# Nanobody recognition of a mixed nonpolar and charged surface on a viral peptidase

Burying a nonpolar surface favors association, but polar groups covered along with it lose their hydrogen bonds to water. The Peptidase C23 domain of the Potato virus M RNA replication polyprotein poses this problem at a site where helices and strands display hydrophobic side chains among charged ones.

Target sequence: LRNGCVIESVAQALGTRNADILAVVEERCCEEVVESVQAGLGLNLHHVEIVLQCFDIVGHCNLGDKEITLNAGGKMPFCFDISDEHMSFCG

Starting nanobody: QLQLVESGGGLVQAGGSLRLSCTASGSSGPTGWFRQGPGKEREFVAYITANGSGTYYADSVKGRFTISRDNAKNTLYLQMNSLKSEDTAVYYCAAYDISRGGRLVWGKGTRVTVSS

Co-folded model of the target and the binder:
């Protein structure tokens, strides 16, 4: 997934700015995620799960015709749409 | 610092109604409600998006509870109708504190007791 749309999806869910989300990711997420974001690289679903974990989000994600759950232990349930390399907040 | 204050809890008969309120004292507004019943872990009840366009409810409360917000007052509401004994819990509002590393923060809670 493109890291910019992952950041934007979380920002829309929280009702805050992309820069705020990026700052939290850079400070609190694991080194692999931070390096990928800073290098402008894509994020796989495992990376997205780590980002959601930092915000205590459980993601109910529409992936094509099926639904998957990312970070099932999270407290705040938000909905996302995932297709191809794009992610958006749907809920 | 972000502080959340819930109100509106009390004792009510089954089938009755209550309206909970949560006011935030910060730049971030509250976005969701959780509850903790006796001997249970805290569970999700409802959330509303910051702009108010989207809502989501736990299955156990769908059709009975309505979440809403008044952004001018930085206040979140939970209208609870058709209350059941299993709705007895301390109800907490929640918000994200971006200045505290994006952590989910909670208010003190307001107690709701539904008598049969």
């Amino acid at each position: 997934l493109r890291n910019g749309c992952v950041i934007e999806s979380v920002a829309q869910a929280l009702g805050t700015r992309n820069a705020d989300i990026l700052a939290v990711v850079e400070e609190r997420c694991c080194e692999e995620v931070v390096e990928s974001v800073q290098a402008g690289l894509g994020l796989n679903l495992h990376h997205v799960e780590i980002v959601l974990q930092c915000f205590d989000i459980v993601g109910h994600c529409n992936l094509g015709d099926k639904e998957i759950t990312l970070n099932a232990g999270g407290k705040m349930p938000f909905c996302f749409d995932i297709s191809d390399e794009h992610m958006s907040f749907c809920g | 610092q972000l502080q959340l204050v819930e109100s509106g809890g009390g004792l009510v008969q089954a089938g009755g109604s209550l309206r909970l309120s949560c006011t935030a004292s910060g730049s971030s507004g509250p976005t969701g409600w959780f509850r903790q019943g006796p001997g249970k872990e805290r569970e999700f009840v409802a959330y509303i998006t910051a702009n108010g366009s989207g809502t989501y409810y736990a299955d156990s409360v769908k059709g009975r509870f309505t979440i809403s917000r008044d952004n001018a007052k930085n206040t979140l509401y939970l209208q609870m109708n058709s209350l059941k004994s299993e709705d007895t819990a301390v109800y907490y509002c929640a918000a994200y504190d971006i200045s505290r590393g994006g952590r989910l923060v909670w208010g003190k809670g307001t107690r709701v007791t539904v008598s049969s």

Numbering is sequential along each chain and follows no antibody convention. Every structure and outcome below is computed, and none is confirmed by experiment. Each variant derives from the current lead, initially the starting nanobody.

## The patch around target Leu14, Phe55 and Met76

The first variant combines T31M and Y96F. Binder Thr31 grazes target Met76, while Tyr96, in CDR3, lies against target Leu14, Phe55, Met76 and Phe78 and hydrogen-bonds to the Phe55 backbone. The variant is predicted to be a worse binder than the current lead. It has no reliably placed complex, and the two mutations cannot be separated here.

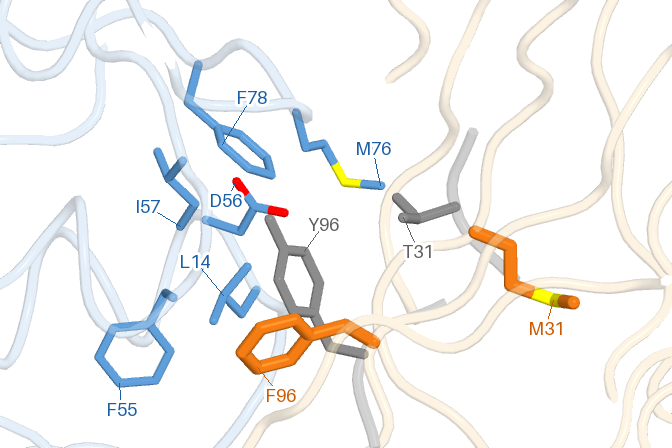
Y96F and T31M near target Leu14, Phe55, Met76 and Phe78, with old side chains gray, new ones orange and target residues blue. Here and below, any dashes link polar atoms that lie close in one sampled model; the text follows the consensus of the predictions, so the two can differ.

T31M is next paired with S53G, which replaces a binder serine lacking any consistent target contact. According to the prediction, this variant binds about as well as the current lead, which is retained. Neither new residue engages the target steadily. Binder Leu104 gains contact with target Lys75, perhaps offsetting packing lost by binder Phe34, Tyr96 and Ile98.

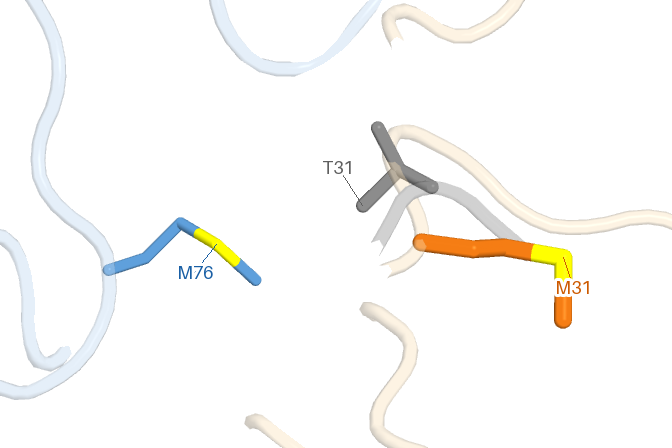
T31M beside target Met76.

Another variant joins Y96F to G54S, at a binder glycine that brushes target Gly91. The computed verdict is a large loss. The binding geometry is uncertain, but suspicion falls on the mutation shared with the first variant.

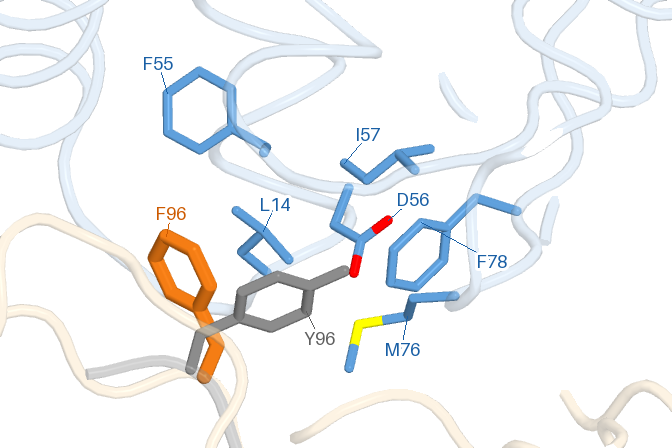
Y96F among target Leu14, Phe55, Met76 and Phe78.

Y96F alone removes only the hydroxyl that bonds to the backbone of target Phe55. This variant is expected to be a far worse binder than the current lead, and no dependable pose emerges. Because the ring is preserved, the likely explanation is that the hydroxyl anchors it, satisfying a backbone polar group in nonpolar surroundings.

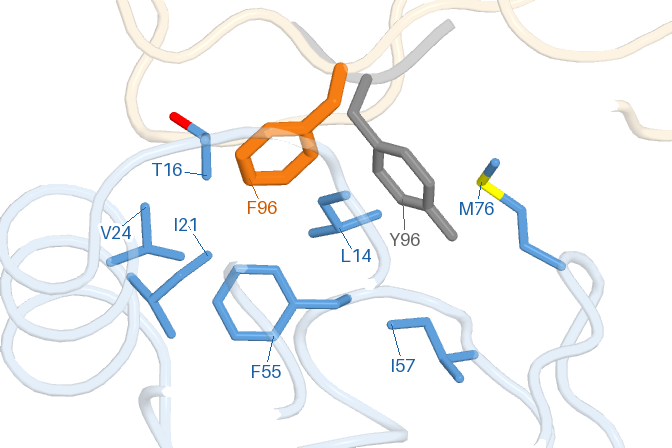
Y96F with target Leu14, Val24, Phe55, Ile57 and Met76.

Y47L and Y96V make two binder tyrosines aliphatic, including framework Tyr47, which rests on target Met76 and Phe78. The prediction has this variant binding far more weakly than the current lead. No settled orientation is found. Losing both aromatic surface and the hydrogen bond plausibly explains this, although the share due to Y47L is unknown.

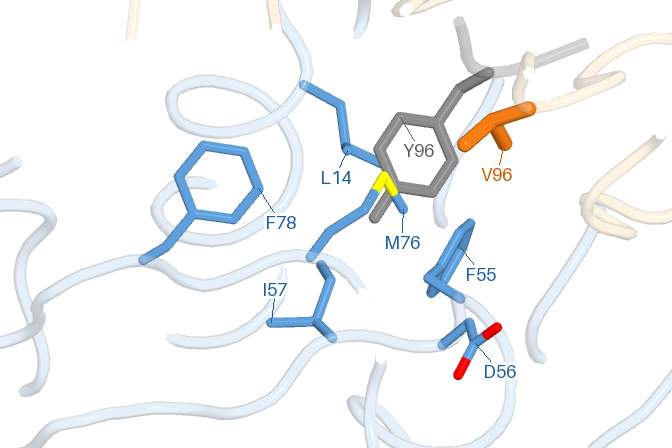
Y96V facing target Leu14, Phe55, Met76 and Phe78.

## CDR3 and the target helices

R100N replaces a binder arginine with no stable target partner, and G102V a glycine that only skims target Val24, Arg28, Cys54 and Phe55. The predicted result is a gain, and both mutations enter the current lead. Val102 packs against target Val24 and Phe55, Asn100 makes no steady contact, and binder Ile98 leaves target Asp20. Valine probably fills nonpolar space, though removing a positive charge from a loop near target Arg28 may also help.

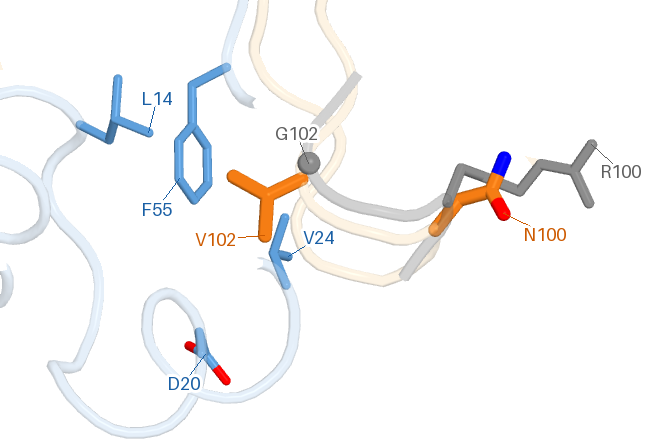
G102V and R100N with target Leu14, Asp20, Val24 and Phe55.

Y96S and V102H then alter two binder residues that both contact target Phe55. As modelled, the variant is a far worse binder than the current lead. It cannot be positioned with confidence. Serine is presumably too short to replace tyrosine, and histidine may be too polar or bulky for the space valine occupies.

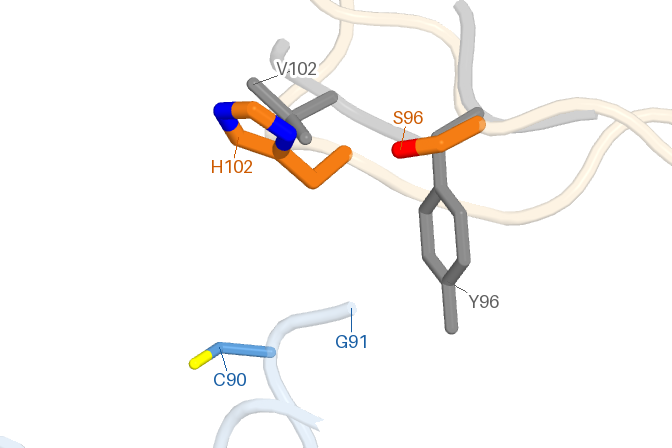
Y96S and V102H, with the old binder overlaid on the new pose and target Cys90 and Gly91 drawn.

## CDR1 and the target surface around Leu14 and Phe78

T31M now appears alone, again replacing the threonine that lightly touches target Met76. According to the prediction, the variant binds far better than the current lead, and takes its place. Met31 itself has no persistent target contact. Instead, binder Pro30 meets target Leu14 and Phe78, and binder Tyr47 reaches target Pro77, while binder Tyr96 and Leu104 lose packing against target Phe55 and Asp56, respectively. Methionine may act indirectly by reshaping CDR1. Its earlier neutral result came with S53G and a different CDR3, so the benefit appears to depend on context.

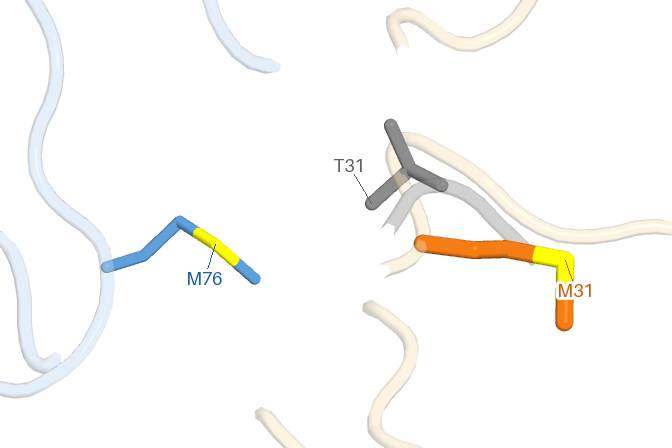
T31M shown with target Met76.

P30S changes that binder proline on target Leu14 and Phe78, while Y56V changes a binder tyrosine on target Pro77. The computed verdict is a slight gain, and both mutations are carried forward. Ser30 keeps the packing, hydrogen-bonds to the backbone of target Ala13, and forms a backbone-to-backbone hydrogen bond with target Leu14. Binder Val102 and Leu104 pick up target Leu14 and Asp56, respectively, whereas Val56 has no regular partner. The new bonds may narrowly outweigh the lost tyrosine contact, but neither mutation is tested alone.

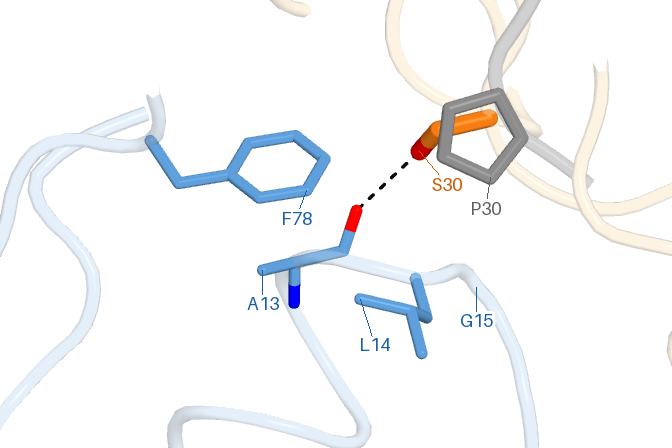
P30S beside target Ala13, Leu14, Gly15 and Phe78.

## The CDR3 base and framework against the target strands

L104W enlarges a binder leucine lying against target Asp56, Lys75 and Met76. The variant is predicted to be a far worse binder than the current lead. With no trustworthy pose, the cause is uncertain, but the rigid indole may not fit where leucine does.

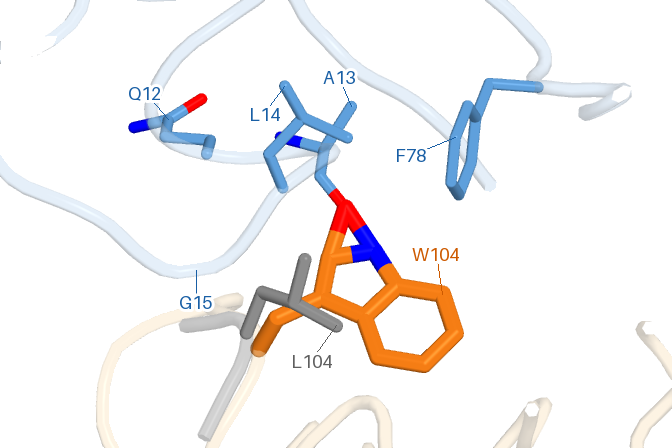
L104W, with the old binder overlaid on the new pose and target Gln12, Ala13, Leu14, Gly15 and Phe78 drawn.

Y47V shrinks the binder tyrosine spanning target Met76, Pro77 and Phe78, and Y96W enlarges the one bonded to target Phe55. In the prediction, this variant binds far less well than the current lead. Val47 loses target Pro77. Trp96 touches target Leu14, Phe55 and Ile57 but gives up Met76, Phe78 and the hydrogen bond. Binder Ser30, Val102 and Arg103 also lose packing, suggesting that the pair disturbs the wider fit.

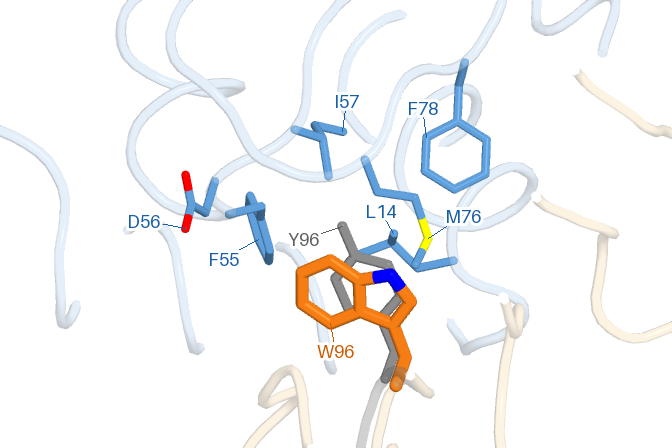
Y96W among target Leu14, Phe55, Ile57, Met76 and Phe78.

Y96F is next combined with V102G, removing the binder valine's side chain from target Leu14, Val24 and Phe55. The modelled outcome is a large loss. Phe96 sits against target Leu14, Ile57, Met76 and Phe78 without the hydrogen bond, and Gly102 makes only glancing contacts. New packing by binder Val56 and Ile98 apparently cannot compensate.

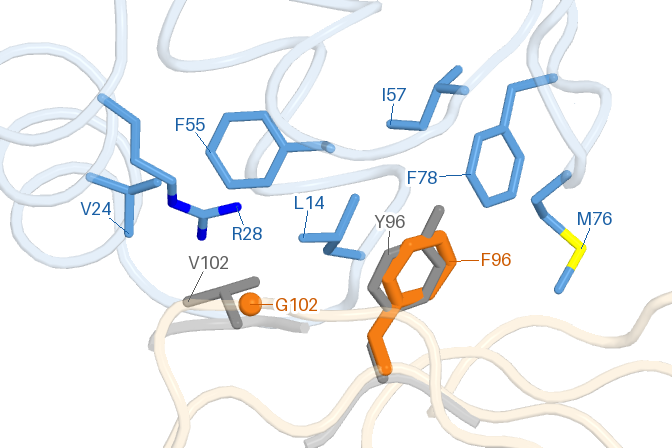
Y96F and V102G near target Leu14, Val24, Arg28, Phe55 and Met76.

A further variant pairs Y96F with I98L, at a binder isoleucine resting on target Thr16. It is expected to be a worse binder than the current lead. Leu98 keeps that contact, while Phe96 again packs without bonding to target Phe55. The missing hydroxyl is the likelier cause, given its effect in isolation.

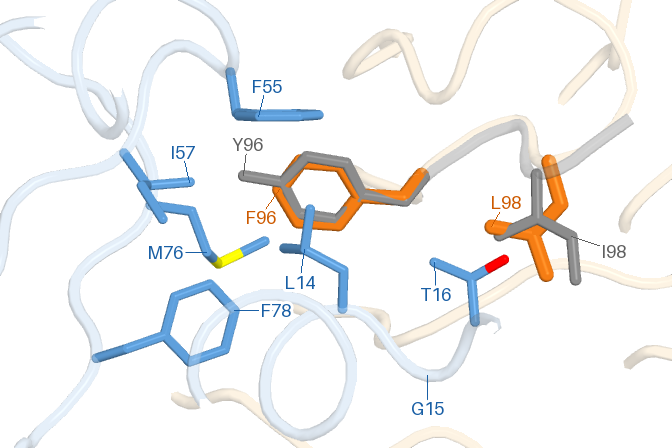
Y96F and I98L near target Leu14, Thr16, Phe55 and Ile57.

V56Y, also made with Y96F, restores tyrosine where binder Val56 has no steady contact. According to the prediction, the variant binds more weakly than the current lead. Tyr56 merely grazes target Gly91 and does not recover Pro77, while binder Tyr47 and Leu104 lose contacts. The restored ring seems unable to make up for the absent hydrogen bond at position 96.

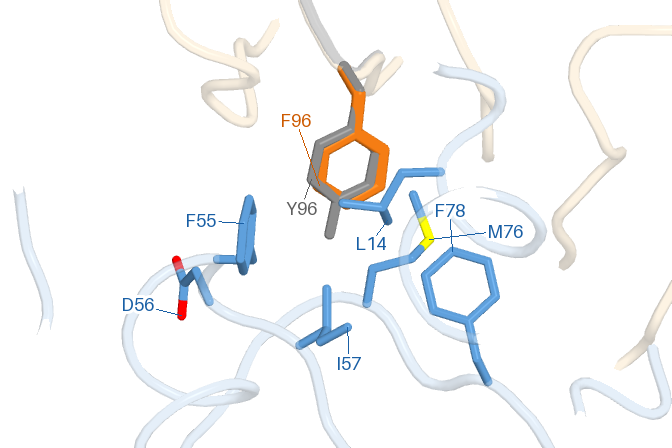
Y96F beside target Leu14, Phe55, Ile57, Met76 and Phe78.

## The interface as a whole

The best design carries P30S, T31M, Y56V, R100N and G102V. It is predicted to bind far better than the starting nanobody, through a confidently modelled interface.

Final sequence: QLQLVESGGGLVQAGGSLRLSCTASGSSGSMGWFRQGPGKEREFVAYITANGSGTVYADSVKGRFTISRDNAKNTLYLQMNSLKSEDTAVYYCAAYDISNGVRLVWGKGTRVTVSS

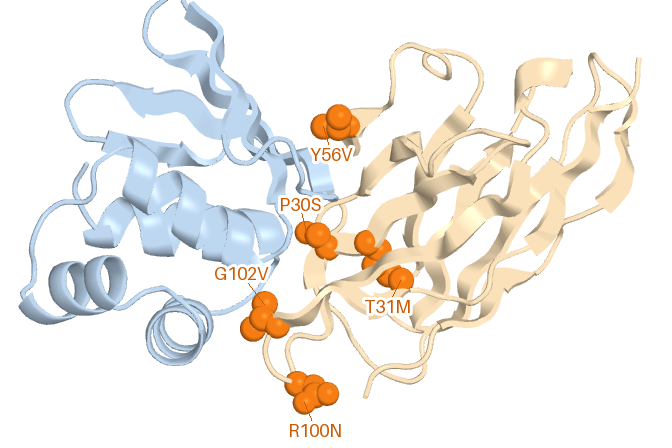
The final complex, with the target pale blue, the binder pale orange and side chains that differ from the start as orange spheres.

The predictions favor, most clearly, tyrosine at binder position 96, its ring against target Leu14, Met76 and Phe78 and its hydroxyl bonded to the Phe55 backbone. They also favor Leu104 over tryptophan and, in this background, Met31. Paired mutations give more tentative support to a compact hydrophobic residue at 102, an aromatic at 47 and a small hydrogen-bonding residue at 30. Binder Phe34, Phe44, Thr49 and Trp106 add packing, and Gly101 and Arg103 meet target Arg28, but these positions are untested. The changes to avoid are those that sacrifice the Tyr96 hydrogen bond, crowd position 104 or, less certainly, strip nonpolar contact from positions 47 and 102.